# A nanobody against a bacterial peptidyl-prolyl isomerase

A lone histidine, set in a loop beside a proline and a leucine, marks the site studied here on a bacterial peptidyl-prolyl cis-trans isomerase. The binder was a 114-residue nanobody, numbered sequentially rather than by an antibody scheme. All structures and effects on binding were computed, and none was measured.

Target: MTQSVQPDSLVTLHYRIALENGQPLISTFEGTPATLQMGAGELLPSLERMLAGLPVGTHQQFTLAPEDAFGPYNPELVEHVKREHMPEEEIEAMTIMEFGAPDGTRYSGLVREINDAFAVVDFNHPLAGKTIRFEVDIIGVV

Starting nanobody: QVQLVESGGGLVQAEGSLRLSCLVSGDVYIFWQLGWYRQAPGKQREFVARINVDGSTYYADSVRGRFTISKDNSKKTLYLQMGSLQPEDTAVYYCRLVSRGTYWGQGTQVTVSS

Predicted starting complex, target first:
């Protein structure tokens, strides 16, 4: 009886996430397969949706537009942050920093530019606006 | 649990070269940003080089042109090729990873003799 990925499955698989040009961002194919708990947030929800219903033995590639991957790039998420509001006094351009909201939420931003008054911080996901290749090889489902 | 282990440090003569490696192991995800930092005795840790998820690289002015950062995502390894080494490059070198969180290695000693 062939088993298929269900919403609460524990899935054993090889997977690869790559940029559109083929540059791999992460790959298990060169080593030990991963074990993923469906619904636990270990993969982006849109990537988990691509796994749903796949039978054991499936080897498949997906191309995901930004809206189905890490989201569209949003220029409104680029903000000027006063130097006094930056989380650290010593900062370098092109570093990813963690910020805290008053409600305790933590989020990341890429510091694009720094001057004496402000930093220009990009709060987009690092892969916002990017098309992604997603390759999977479903080995086991329980 | 993510671990970063640096290697390749050692004693080298001025104008010499070394290649540092940083192996990332554990429950790993996408490497949003990887970097090298260094700390000389009695000094604060300082930025050396950074490579972002898109492959773009950035260097401190003191090492630009002498050091080259690179990565191999399939091997989960970050590299620092250091050339034209000078005594002031003597430090413990640390790798830094931004993935699901921010992680640091334990460091590897580089000593450049005159």

Each mutant was built on the best design so far, called the current lead, and compared with it. Mutations were always in the nanobody.

## The histidine loop and its surroundings

The first mutant, W32->Q, replaced a CDR1 tryptophan that rested against the target's F70, H125, P126 and L127. Computed binding went down sharply. No reliable binding mode emerged, probably because a polar amide could not stand in for a broad ring on this largely hydrophobic patch.

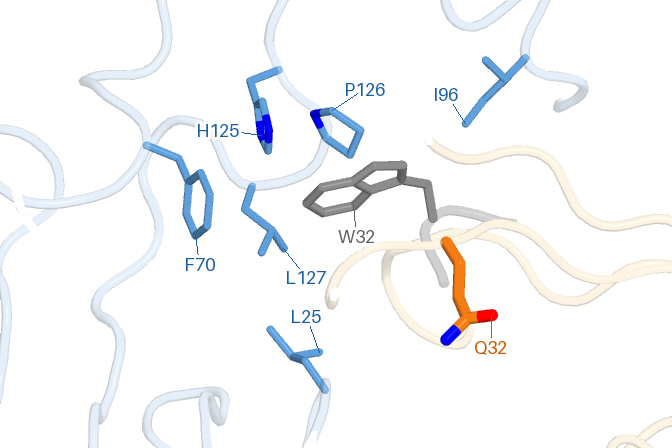
W32->Q overlaid on the lead's pose near target F70, H125, P126 and L127, with the old side chain gray, the new one orange and the target's residues blue. Dashes in these pictures mark polar contacts in a single prediction; the text counts only contacts that most of the models share.

In CDR2, D54->P changed a residue that only grazed the target's Q23. The mutant ranked far lower and could not be placed with confidence. So faint a contact hardly explains this, though proline may have distorted the loop.

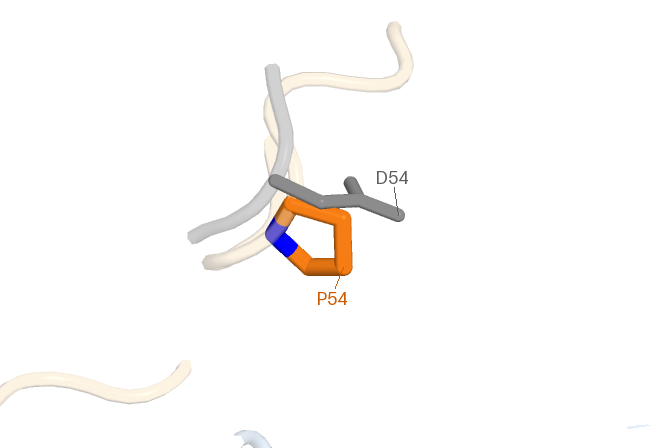
D54->P overlaid on the lead's pose, with no target residue close enough to show.

Next, I30->Y and Q33->N were paired in CDR1. I30 lay against the target's I17 and L25, while Q33 pressed on target T95 and I96 and hydrogen-bonded to the backbone of M94 and I96. The pair was predicted to be strongly deleterious, leaving the complex uncertain. Tyrosine may have been too bulky or asparagine too short, but the effects could not be separated.

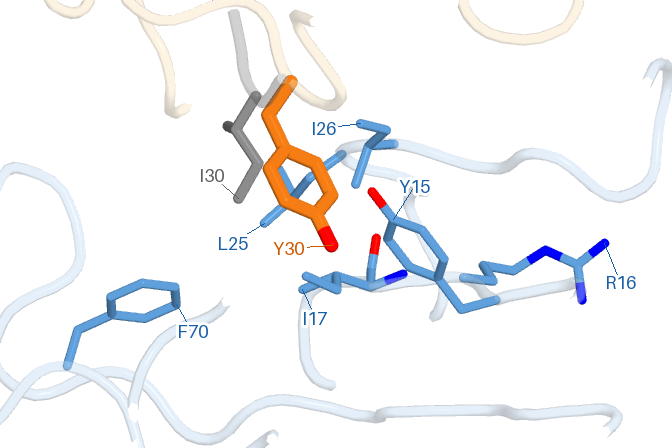
I30->Y overlaid on the lead's pose near target I17, L25, I26 and F70.

Y58->I exchanged a CDR2 ring lying on the target's M94 for a branched side chain. This mutant was predicted to bind worse. Isoleucine still reached M94, but the nanobody's W32 lost its contact with target F70. A flat ring may have covered the methionine better and steadied the whole nanobody.

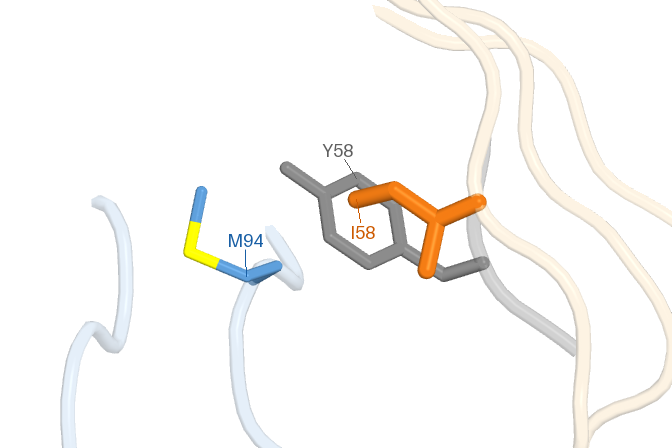
Y58->I beside target M94.

## CDR1 and the neighboring loops

V28->M lengthened a CDR1 residue that had no consistent contact with the target. It was predicted to impair binding severely, and no dependable pose was found. The contacts offered no explanation.

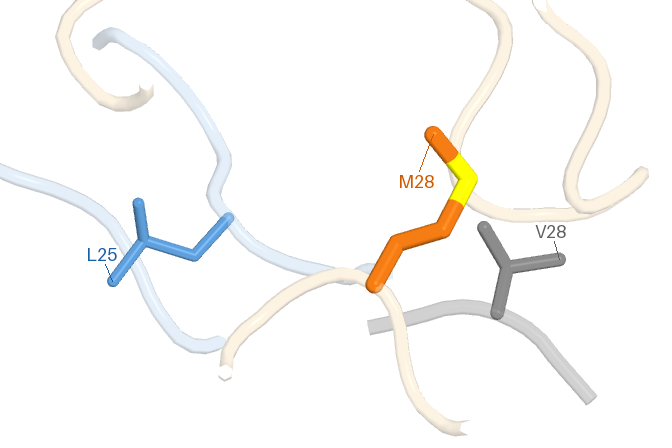
V28->M near target L25.

One position along, Y29->W enlarged a ring that merely brushed the target's I26, E42 and F70. Computed binding went up, and this mutant became the current lead. The tryptophan settled against target I17, I26 and F70, suggesting that its larger surface filled hydrophobic space that tyrosine had only skimmed.

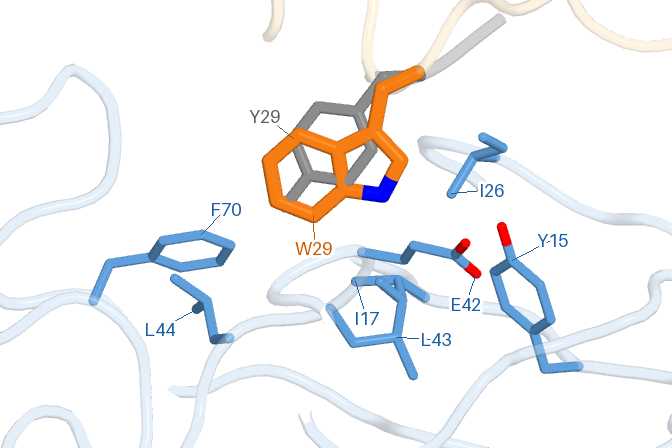
Y29->W among target I17, I26, E42, L43 and F70.

D54->K and Y58->E together reversed one CDR2 charge and introduced another. D54 sat at the fringe of target L19 and Q23, and Y58 lay on target M94. The double mutant ranked far lower, with no trustworthy pose. A carboxylate is a poor partner for methionine, although the lysine could equally have been responsible.

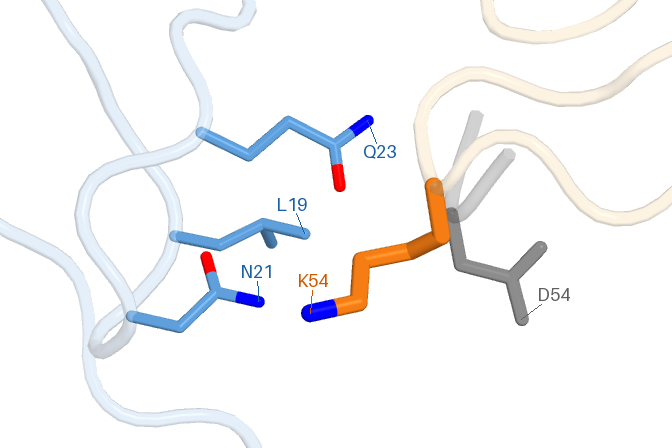
D54->K overlaid on the lead's pose near target L19, N21 and Q23.

In CDR3, R96->K kept the charge of an arginine that hydrogen-bonded to the target's T95 and to the backbone of its I96. The change was predicted to be deleterious. Lysine made only glancing contact with those residues, and a new contact between the nanobody's V53 and target L127 did not make up for it. The likely cost was the loss of arginine's hydrogen bonds, which need reach and geometry as well as charge.

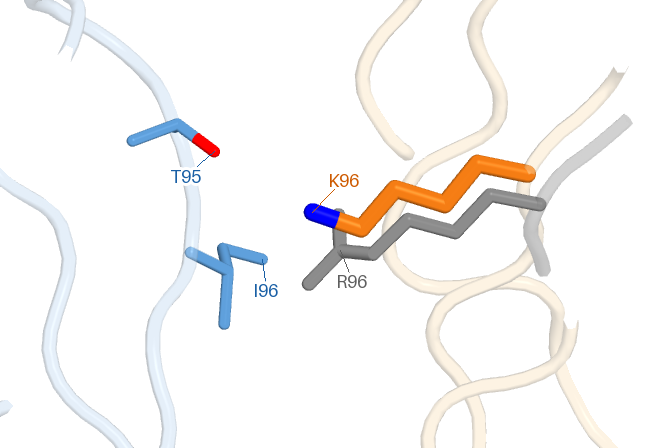
R96->K beside target T95 and I96.

## The L19–P24 edge and the hydrophobic patch

G55->Y added a side chain in CDR2, where glycine had scarcely met the target's Q23. The mutation was predicted to improve binding and was carried forward. Tyrosine lay against target L19 and Q23 and hydrogen-bonded to the backbone of P24. Elsewhere, the nanobody's V53 gained contact with target L127 and its N73 with target L25, while its R50 packed less against target E92. The ring probably helped by occupying unused surface with both nonpolar and polar contacts.

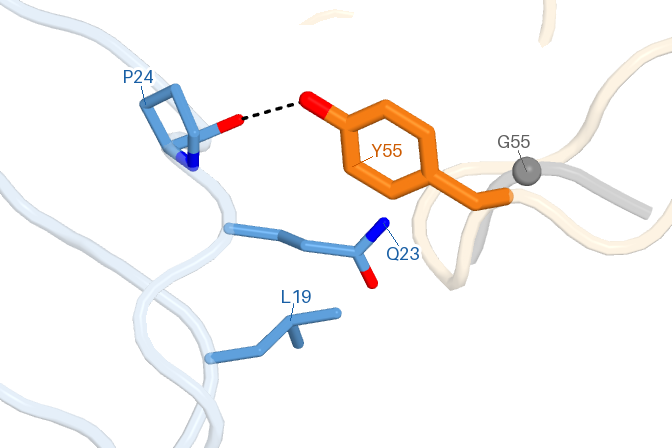
G55->Y beside target L19, Q23 and P24.

The following mutant combined W32->F with R96->K. W32 still covered the target's F70, H125, P126 and L127, and R96 still bonded to target T95 and the I96 backbone. The pair ranked higher, and both mutations entered the current lead.

Phenylalanine kept target H125, P126 and L127 but released F70, while lysine again only grazed target I96. The nanobody's I30 now reached target F70 and L127, and its W29 reached target L43. The smaller ring may have let CDR1 sit more snugly. Lysine's earlier showing favors that reading, but W32->F was never tested alone and the lead had since changed, so the gain belongs to the pair.

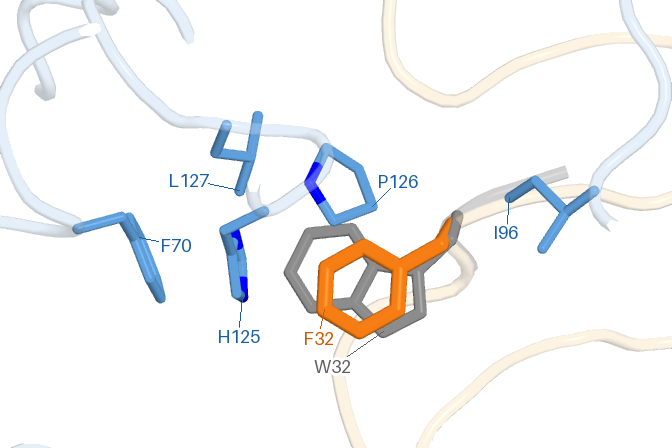
W32->F near target F70, I96, H125, P126 and L127.

V28->T put a hydroxyl on a residue in marginal contact with the target's I26. It was predicted to be neutral and was not kept. Threonine stayed just as marginal, although the nanobody's W29 gained packing on target I26. Sharing valine's size and branching probably let it preserve the loop's shape.

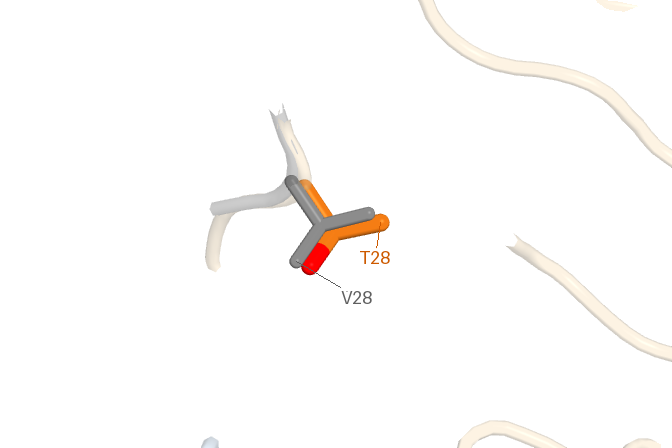
V28->T, with no target residue close enough to show.

## CDR2 at the edge, CDR1 and CDR3 along the strands

Y55->M replaced the ring that lay on target L19 and Q23 and bonded to the P24 backbone. Computed binding went down. Methionine only skimmed Q23, and although the nanobody's V53 backbone gained a hydrogen bond to that residue, its I30, N73 and K76 lost contacts with target L127, L25 and S27, respectively. A flexible chain without a hydroxyl seemed unable to anchor this edge.

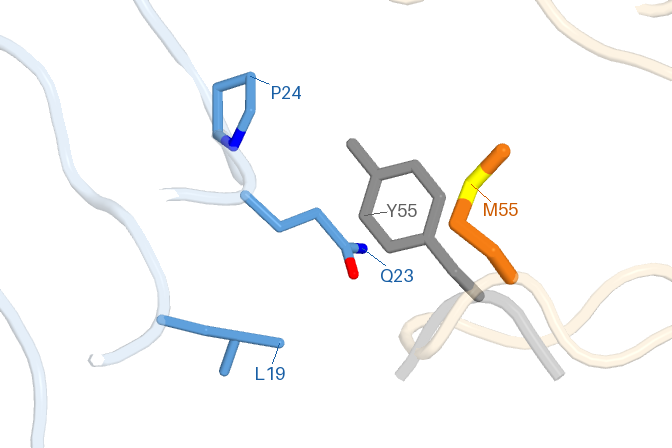
Y55->M beside target L19, Q23 and P24.

Y55->R exchanged the same tyrosine, with the same contacts, for a long, charged residue. This mutant was predicted to bind far worse and gave no convincing complex. Arginine can donate hydrogen bonds, but its charge may have been poorly accommodated beside the target's L19.

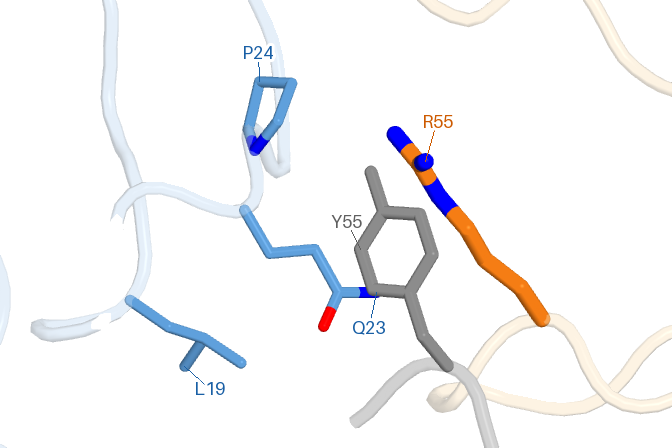
Y55->R beside target L19, Q23 and P24.

W29->S and Q33->K were then made together. W29 rested on the target's I17 and L43, and Q33 held the target's M94–I96 strand through packing and backbone hydrogen bonds. The mutant ranked far lower. The nanobody took up a different pose, in which serine had no lasting contact and lysine bonded to the backbone of target E76 and formed a salt bridge with target E79. Giving up both original grips probably cost more than these contacts returned, though neither mutation was isolated.

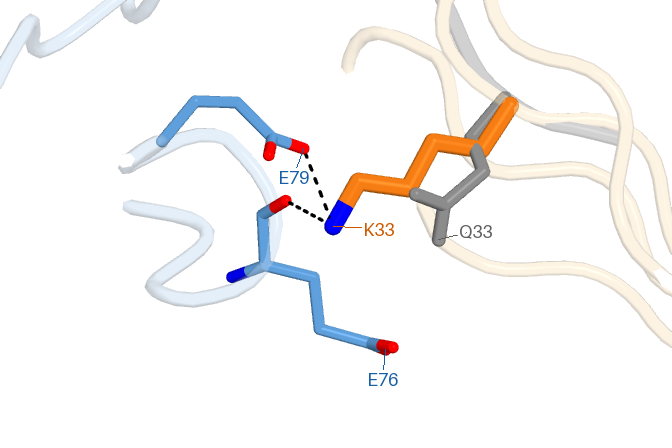
Q33->K with target E76 and E79, the two designs superimposed.

V28->M was paired with K96->I in CDR3. The old residues made only light contact, with the target's I26 and I96 respectively. The combination was predicted to be strongly deleterious, and its pose was unresolved. Methionine at 28 had already fared as poorly alone, so little could be concluded about the isoleucine.

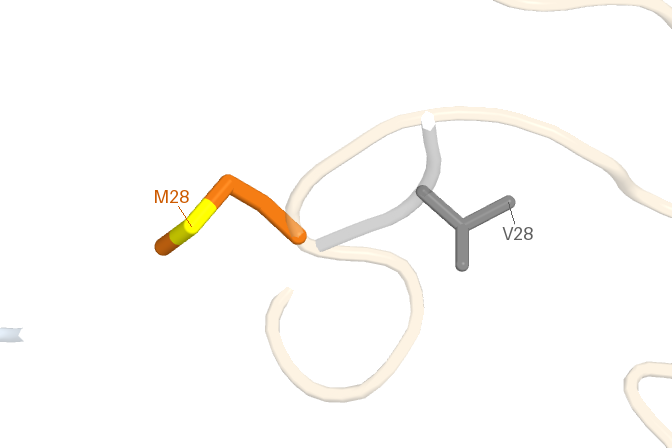
V28->M overlaid on the lead's pose, with no target residue close enough to show.

## The whole interface

The best design carried Y29->W, W32->F, G55->Y and R96->K. It ranked far higher than the starting nanobody, and its interface was predicted with confidence.

Final nanobody: QVQLVESGGGLVQAEGSLRLSCLVSGDVWIFFQLGWYRQAPGKQREFVARINVDYSTYYADSVRGRFTISKDNSKKTLYLQMGSLQPEDTAVYYCKLVSRGTYWGQGTQVTVSS

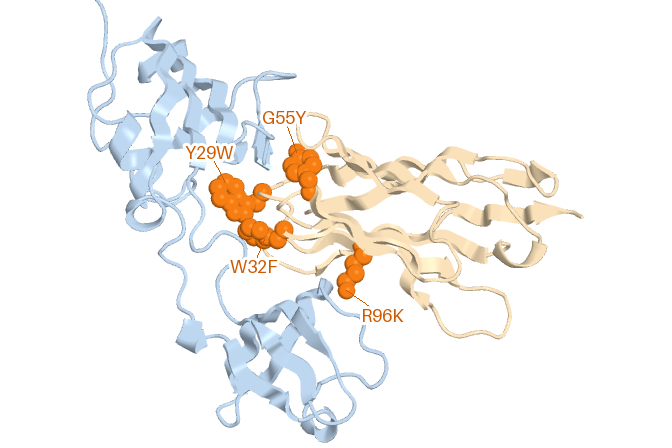
The final complex, with the target pale blue, the nanobody pale orange and the mutated side chains as orange spheres.

Against this target, the predictions favor a hydrophobic CDR1: tryptophan at 29 against target I17 and L43, isoleucine at 30 among target I17, L25, I26, F70 and L127, and an aromatic ring at 32 over target H125, P126 and L127. In CDR2 they favor tyrosine at 55, for packing and a backbone hydrogen bond along the target's L19–P24 edge, and tyrosine at 58 over target M94.

In the model, polar contacts came from the nanobody's Q33, bonded to the backbone of target M94 and I96, and its R50, salt-bridged to target E92. Neither was varied alone. At nanobody position 96, arginine was preferred in the single comparison, and lysine was kept only alongside F32.

The predictions argue against replacing the interface rings with polar, charged or aliphatic side chains. They also disfavor proline at nanobody position 54 and methionine at 28, where small, branched valine or threonine was tolerated: even residues that hardly meet the target can matter.